The target was a PqqD family protein from Betaproteobacteria, or possibly one domain of it. Its binding site combined a helical surface with neighbouring strands and loops.

Target sequence: MKSAKLKLRPHVRLETDAEGKGGMMLDTQSGTICACNESAWASLKALKRGADADALAKGLTTIFEVDPDTARKDVLALVGELQLMDLLEQK

The starting binder was an antibody Fv: VH: EVQLVESGGGLVQPGRSLRLSCAASGFSFRNFSMHWVRQVPGKGLEWVSGIDKRGSTTGYVKSVKGRFTISRDNAKNSLYLQMNSLRAEDTALYYCVKMDRYYHLYYFYLSWGQGTLVTVSS VL: DIQMTQSPSTLSASVGDRVTITCRASQSIDDGLAWYQQKPGKAPKFLIYKASLLQRGTPSRFSGSGDGTEFSLTISSLQPDDFATYYCLEYYSDRLTFGQGTKVEIK

Predicted starting complex, target first:
């Protein structure tokens, strides 16, 4: 699937935990702090630099032993949550 | 910004009915579950009823089930609570509440209106 | 239905004290628990969600812990602004269940 490039707004920070396997997302404008699972964390790191949904899903299948359909559903669910929270750049 | 404005409260006799309304703005109303929460003056909060974003699933606290009906109109960005067979113990300030609950980003938040007072008294 | 029980109902403390409030759920709610503060005539101010994560603006002297059925809110060094009523709230279910509250009063 080819889709628009998605990127986190600049005021969104990612704070890696001590183990390096996950972390917290901080929206510095609202002060909101979110924990997230490992797959969401992997996608958030990619979104910091910019990625489309296909690239995010492929990244998940590379990192985790998941099928492509499950990876795509997880990516779309995460992107939907980020859009509802207004944390993605508009392009 | 999120704005929730309740209306329809008042003084009524036991056994009568009231309909509460909540006008919502500043967010995509159709994408969020909505709730009514009440507070007896000087007491804590009690969840009364909730409705999912499509209006297909509703829930009620036991004391109001069968008497109250929650509904929403996504075209009008409005939430409603029909309150029938009112009792003295239904006297409270009723809040319209927007719930933000996210599962991948593990976040929770409630946005509140100012409340509308319902007094049930002889 | 889930029931939330707080203790104590009232707590007297002095500025600088360490204060702990507990909340028990009648069944497991995992970490789907929030704490909020309310002063008379004011809207609730949410302090903590997911049992231990601080909302923006929550001073670092507040901390939360717990998972399953037993939860606590701790204020490490009570400040004058902290005299208020504190409530827990479960949001694990499709409804919201509130604890009955703990009033923190000046000693």
């Amino acid at each position: 699937m080819k889709s628009a490039k998605l990127k986190l707004r600049p005021h969104v920070r990612l704070e890696t935990d001590a183990e390096g396997k996950g972390g917290m997302m901080l929206d510095t404008q609202s002060g909101t702090i979110c924990a997230c699972n490992e797959s969401a964390w992997a996608s958030l790191k990619a979104l910091k630099r910019g990625a489309d949904a296909d690239a995010l899903a492929k990244g998940l299948t590379t990192i985790f032993e998941v099928d492509p359909d499950t990876a795509r559903k997880d990516v779309l669910a995460l992107v939907g949550e980020l859009q509802l929270m207004d944390l993605l750049e508009q392009k | 910004e999120v704005q929730l404005v309740e209306s329809g409260g008042g003084l009524v006799q036991p056994g009568r009915s009231l309909r509460l309304s909540c006008a919502a703005s500043g967010f995509s109303f159709r994408n969020f579950s909505m709730h009514w929460v009440r507070q007896v003056p000087g007491k804590g909060l009690e969840w009364v009823s909730g409705i999912d974003k499509r209006g297909s699933t509703t829930g009620y606290v036991k004391s109001v089930k069968g008497r109250f009906t929650i509904s929403r109109d996504n075209a009008k960005n409005s939430l409603y609570l029909q309150m029938n067979s009112l009792r003295a113990e239904d006297t409270a300030l009723y809040y319209c509440v927007k719930m933000d609950r996210y599962y991948h980003l593990y976040y929770f938040y409630l946005s509140w209106g100012q409340g509308t007072l319902v007094t049930v008294s002889s | 239905d889930i029931q939330m029980t707080q203790s104590p109902s009232t707590l007297s403390a002095s500025v600088g004290d360490r204060v702990t409030i507990t909340c028990r759920a009648s069944q497991s709610i995992d970490d789907g628990l929030a704490w909020y503060q309310q002063k008379p005539g004011k809207a609730p101010k949410f302090l903590i969600y997911k049992a231990s994560l601080l909302q923006r603006g929550t001073p670092s002297r507040f901390s939360g812990s717990g998972d399953g059925t037993e939860f606590s809110l701790t204020i490490s060094s009570l400040q004058p602004d902290d005299f208020a009523t504190y409530y827990c709230l479960e949001y694990y279910s499709d409804r919201l269940t509130f604890g009955q509250g703990t009033k923190v009063e000046i000693k």

Numbering runs sequentially along each chain, without an antibody scheme. Binder residues are marked VH or VL, and unmarked residues belong to the target. All structures and binding outcomes were computed, and none was measured.

In the starting model, CDR-H3 reached from helical residues L78, E81, L82, L84 and M85 to the strand and loop running from T32 to N37. CDR-H1 rested on L84, while VL met G31 and I33. Each candidate was made from, and compared with, the best design so far, called the parent sequence.

## Candidate 1: VH Y106F, VL K50T

VH Y106 made a main-chain hydrogen bond with A35 and lay against A35, C36 and N37, while VL K50 grazed A35. The double mutant was predicted to be a far looser binder than the parent sequence. It could not be placed reliably on the target, so contacts did not reveal whether the lost hydroxyl or the lost lysine mattered.

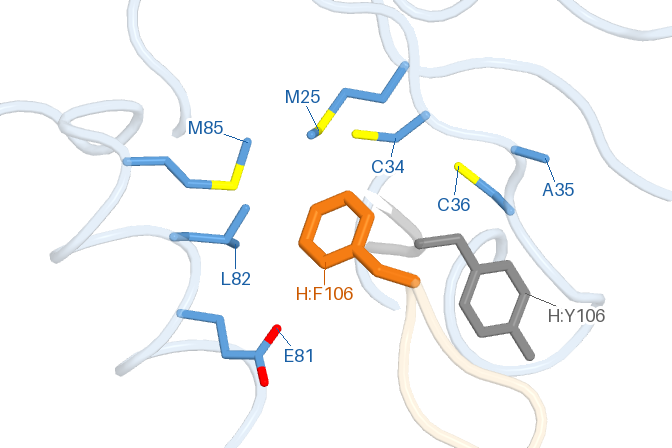
VH Y106F is shown near target C34, A35 and C36, with the old side chain gray, the new one orange and target residues blue. Only one of the repeated predictions is pictured each time, with dashes for its possible hydrogen bonds; the text goes by what most predictions agree on, which may be fewer bonds.

## Candidate 2: VH Y102R, VL L54F

VH Y102 rested on E81, L84 and M85, whereas VL L54 had no consistent contact. What these mutations did to modelled binding was weaken it greatly. No dependable pose emerged. Arginine may have covered the leucine and methionine poorly despite the nearby glutamate, although its effect was not isolated.

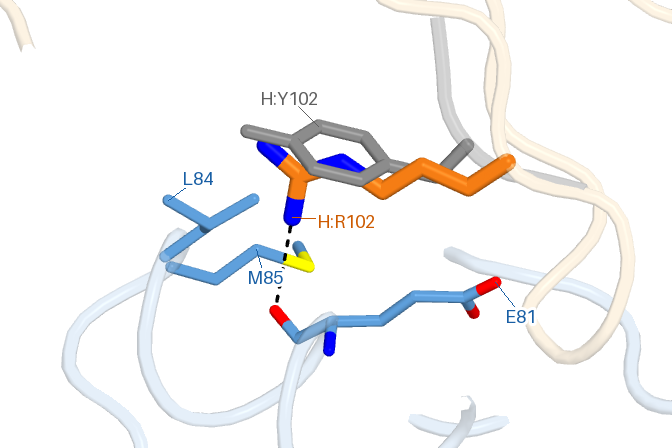
VH Y102R is shown beside target E81, L84 and M85.

## Candidate 3: VH F32M, Y102D, Y107L

VH F32 touched L84, VH Y102 lay on the same helix, and VH Y107 covered T32 and C34. Relative to the parent sequence, replacing them sharply weakened the predicted association. The binding geometry became uncertain, plausibly because removing three aromatic rings took away too much packing surface.

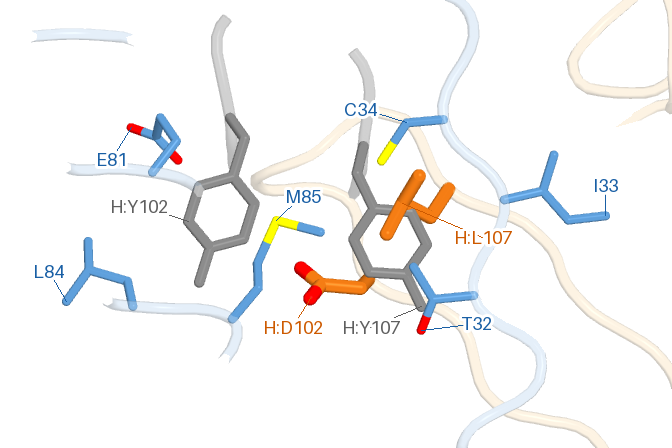
VH Y107L and Y102D are shown with target T32, C34, E81, L84 and M85.

## Candidate 4: VH Y102D, VL L53I

Aspartate again replaced VH Y102 on the helix, now with a conservative change at VL L53, which brushed A35. This variant's computed affinity was far lower than the parent's. There was no trustworthy pose to inspect, but a carboxylate beside acidic E81 and nonpolar L84 and M85 seemed the likelier cause.

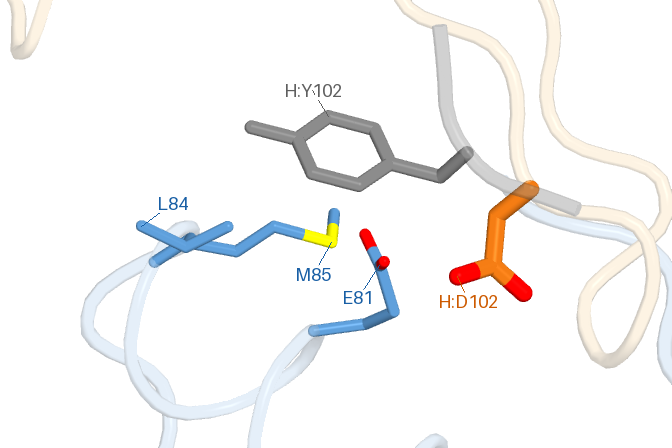
VH Y102D is shown beside target E81, L84 and M85.

## Candidate 5: VH F32E, H104K, L105K

VH F32 contacted L84, VH H104 hydrogen-bonded to E81, and VH L105 nestled among M25, C34, L78, E81 and L82. When the three charged residues were introduced, predicted binding was severely weakened. The complex was not modelled with confidence. Burying lysine in the leucine's largely hydrophobic pocket was probably costly, though the other mutations could have contributed.

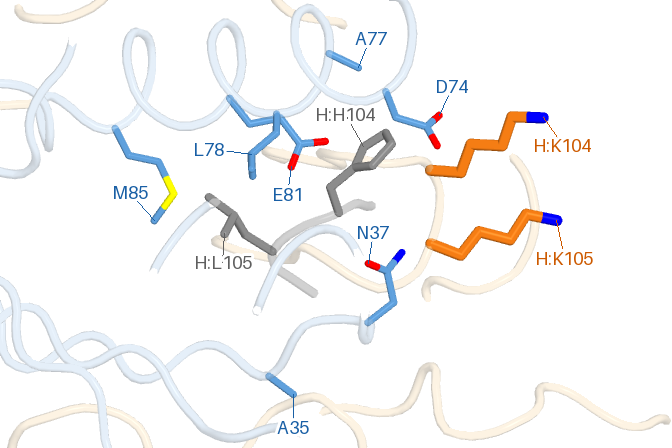
VH L105K and H104K are overlaid on the parent's pose near target N37, D74, L78 and E81.

## Candidate 6: VH Y102F, H104M, Y106V

VH Y102 lay on the helix, VH H104 contacted only E81, and VH Y106 spanned A35 to N37. The resulting Fv was predicted to be a tighter binder and became the parent sequence.

VH F102 kept the tyrosine's contacts, and VH V106 kept the backbone bond to A35 while releasing N37. VH M104 gave up histidine's side-chain hydrogen bond but retained the backbone bond to E81. It also reached A40, D74, A77 and L78 and formed a main-chain bond with N37. A flexible, nonpolar side chain fitting against the helices offered a plausible explanation, but no mutation was tested alone.

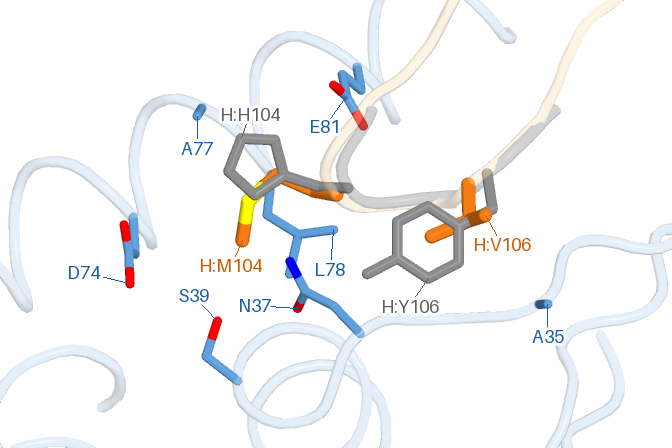
VH H104M and Y106V are shown with target A35, N37, D74, A77, L78 and E81.

## Candidate 7: VH N31E, V106Q

VH N31 touched L84, and VH V106 sat against A35 and C36. The pair's effect on computed binding was to strengthen it, and both mutations were carried forward.

VH E31 still touched L84. VH Q106 contacted C36 and N37 without the backbone bond to A35, while VH L105 gained a main-chain bond with C36. The loop may have settled better against the target backbone, although the new charge could also have helped.

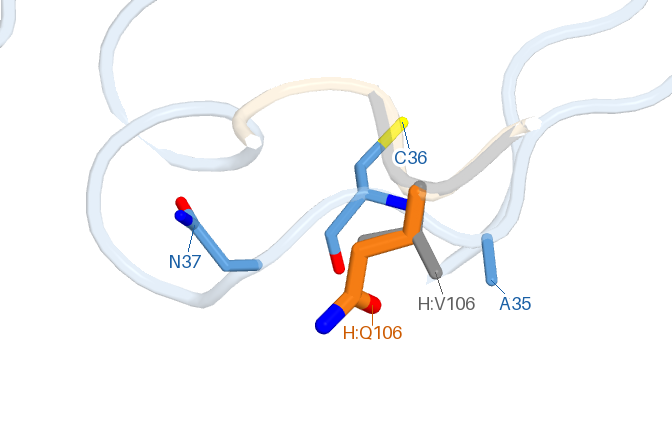
VH V106Q is shown beside target A35, C36 and N37.

## Candidate 8: VH F32P, F102Y, VL Y49I

VH F32 and F102 both lay against L84, and framework residue VL Y49 hydrogen-bonded to the backbone of I33. Compared with the parent sequence, these mutations weakened the modelled association.

VH Y102 made the same contacts as phenylalanine, but VH P32 lost hold of L84, and VL I49 only skimmed I33. VL L53 gained contact with I33 as VL R56 left S30. Losing the CDR-H1 ring's packing and the framework hydrogen bond probably contributed to the decline.

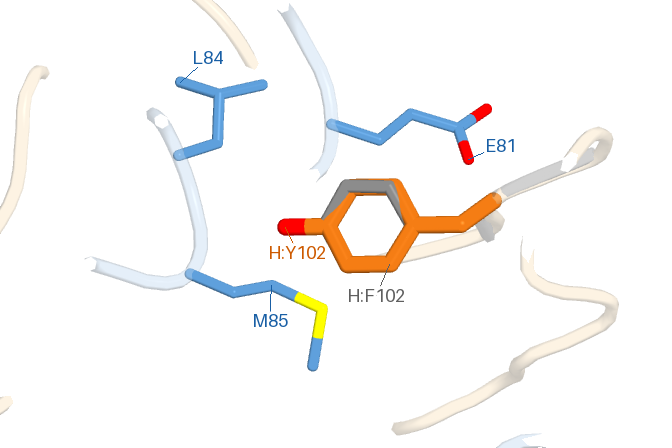
VH F102Y is shown beside target E81, L84 and M85.

## Candidate 9: VH Y107D, VL Y49R

Both tyrosines engaged one target strand, VH Y107 at T32 and C34 and VL Y49 at I33. The variant's expected affinity was far below the parent's. No reliable arrangement was found. Charged side chains may have been poor substitutes for rings along this uncharged stretch.

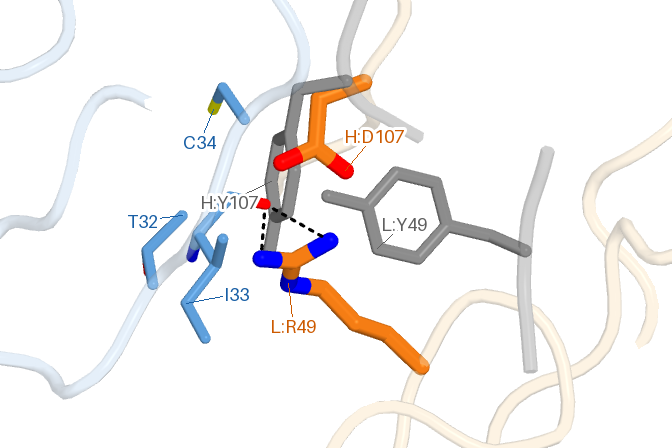
VH Y107D and VL Y49R are shown with target T32, I33 and C34.

## Candidate 10: VH Y107L, VL K50N

VH Y107 covered T32 and C34, and VL K50 by now rested on A35. When leucine and asparagine were introduced, predicted binding was weakened.

VH L107 kept both contacts, but VL N50 had no lasting one. Elsewhere, VH L105 lost its main-chain bonds with A35 and C36, and VL Y49 lost its bond to I33. One or both original side chains seemingly helped to position their neighbours for hydrogen bonding.

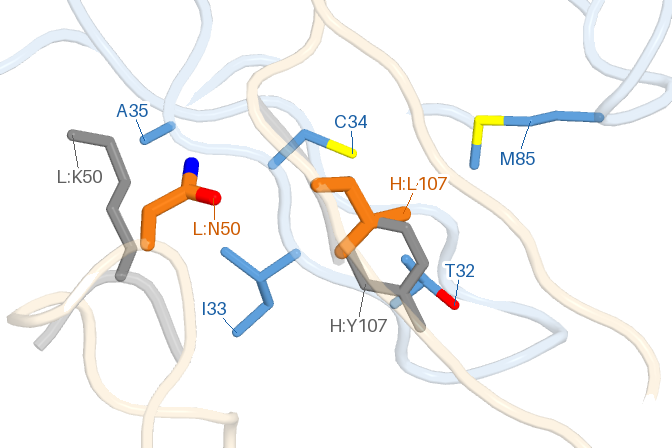
VH Y107L and VL K50N are shown with target T32 to A35 and M85.

## Candidate 11: VH L105H, VL K50A

VH L105 filled the pocket between strands and helix, with its backbone bonded to A35, C36 and E81, and VL K50 touched A35. The mutant was computed to be a much looser binder than the parent sequence. Its placement was uncertain. Polar histidine probably suited the pocket poorly, though shortening the lysine could also have hurt.

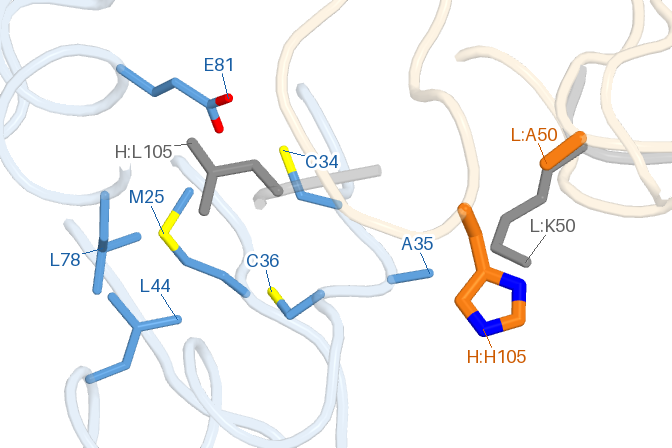
VH L105H and VL K50A are overlaid on the parent's pose near target M25, C34, A35, L78 and E81.

## Candidate 12: VH L105G, VL Y49K, R56Y

VH L105 occupied its pocket, VL Y49 bonded to I33, and VL R56 lay against S30 and G31. What the mutations did to predicted binding was weaken it drastically. No convincing pose resulted. Glycine would have emptied the pocket and loosened the loop, but its effect could not be separated from the VL changes.

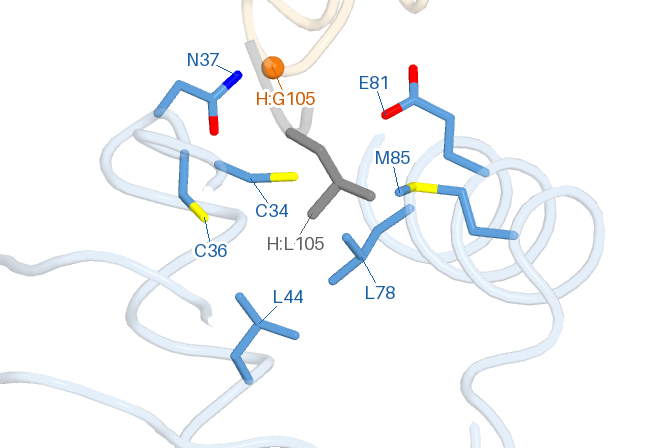
VH L105G is overlaid on the parent's pose near target C34, C36, L44, L78 and E81.

## Candidate 13: VH E31S, VL R56Y

VH E31 contacted L84, and VL R56 met S30 and G31. Relative to the parent sequence, the pair left the modelled association about the same, and the parent was retained. VH S31 only grazed L84, while VL Y56 kept contact with G31. Both positions appeared tolerant, unless opposing effects cancelled.

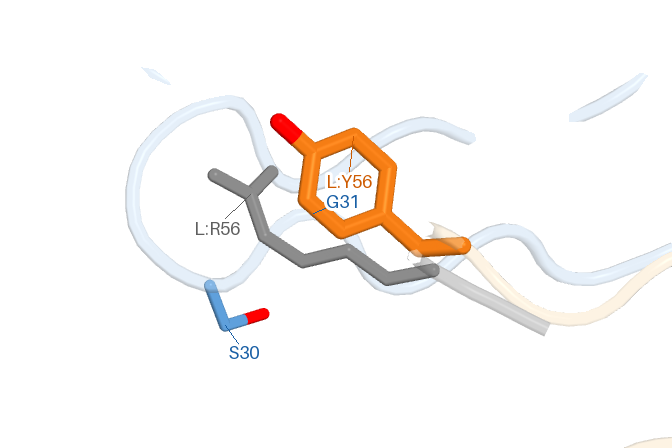
VL R56Y is shown beside target S30 and G31.

## Candidate 14: VL L54S, Q55D

Neither VL L54 nor VL Q55, both in CDR-L2, touched the target consistently. The variant's predicted affinity was higher, and it became the parent sequence.

VL S54 brushed I33, VL D55 lightly touched G31 and T32, and VL R56 left S30. Such faint contacts did not explain the gain. A shift in CDR-L2 was possible, since VL R56 in this design hydrogen-bonded to the backbones of T28 and G31.

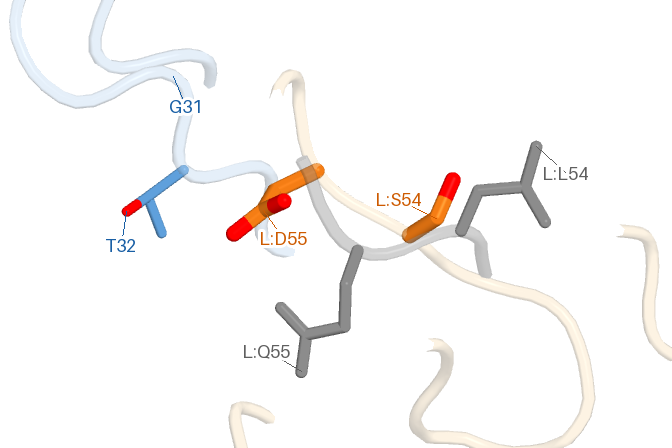
VL Q55D and L54S are shown near target G31 and T32.

## Candidate 15: VH M104W, Q106Y

VH M104 fitted against A40, D74, A77, L78 and E81, and VH Q106 against C36 and N37. With both aromatic residues introduced, computed binding was greatly weakened.

VH W104 kept methionine's contacts and added packing against N37, while VH Y106 added A35. The contacts therefore did not account for the loss, though crowding by the larger rings was conceivable.

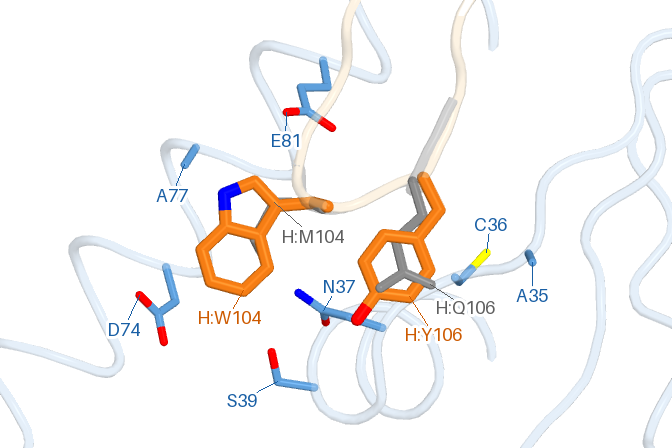
VH M104W and Q106Y are shown with target A35, C36, N37, D74, A77 and E81.

## The resulting design

Candidate 14 was the best overall, with a confidently modelled interface and far better predicted binding than the start. It carried VH N31E, Y102F, H104M and Y106Q, together with VL L54S and Q55D.

Final sequence: VH: EVQLVESGGGLVQPGRSLRLSCAASGFSFREFSMHWVRQVPGKGLEWVSGIDKRGSTTGYVKSVKGRFTISRDNAKNSLYLQMNSLRAEDTALYYCVKMDRFYMLQYFYLSWGQGTLVTVSS VL: DIQMTQSPSTLSASVGDRVTITCRASQSIDDGLAWYQQKPGKAPKFLIYKASLSDRGTPSRFSGSGDGTEFSLTISSLQPDDFATYYCLEYYSDRLTFGQGTKVEIK

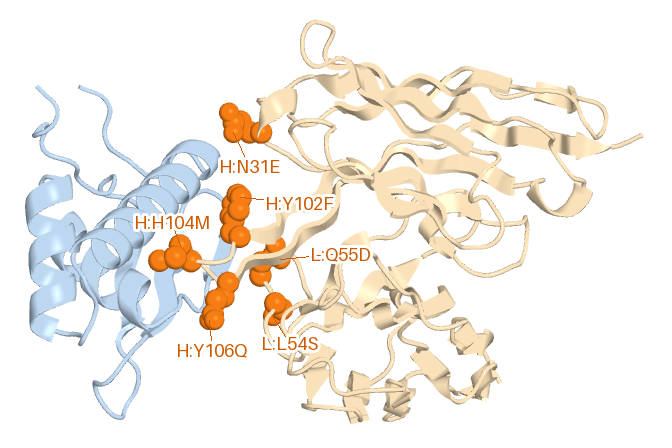
The final complex is shown with the target pale blue, the binder pale orange and side chains that differ from the start as orange spheres.

## What the target wanted

The predictions favored an interface carried by CDR-H3: an aromatic ring at VH 102 over L84 and M85, flexible methionine at VH 104 against the helices, leucine at VH 105 in the hydrophobic pocket, and tyrosine at VH 107 over T32 and C34. With glutamine at VH 106, the loop's backbone bonded to C36, N37 and E81. VH F32, VL Y49 and VL K50 supplied supporting contacts, and small polar or acidic residues were favored as a pair at VL 54 and 55.

The predictions disfavored candidates with charge at VH 102, 104, 105 or 107, any tested replacement of VH L105, or bulky rings at VH 104 and 106 together. Every candidate that replaced VH F32, VL Y49 or VL K50 also fared worse. Because mutations always came in combination, these preferences for individual positions remained inferences.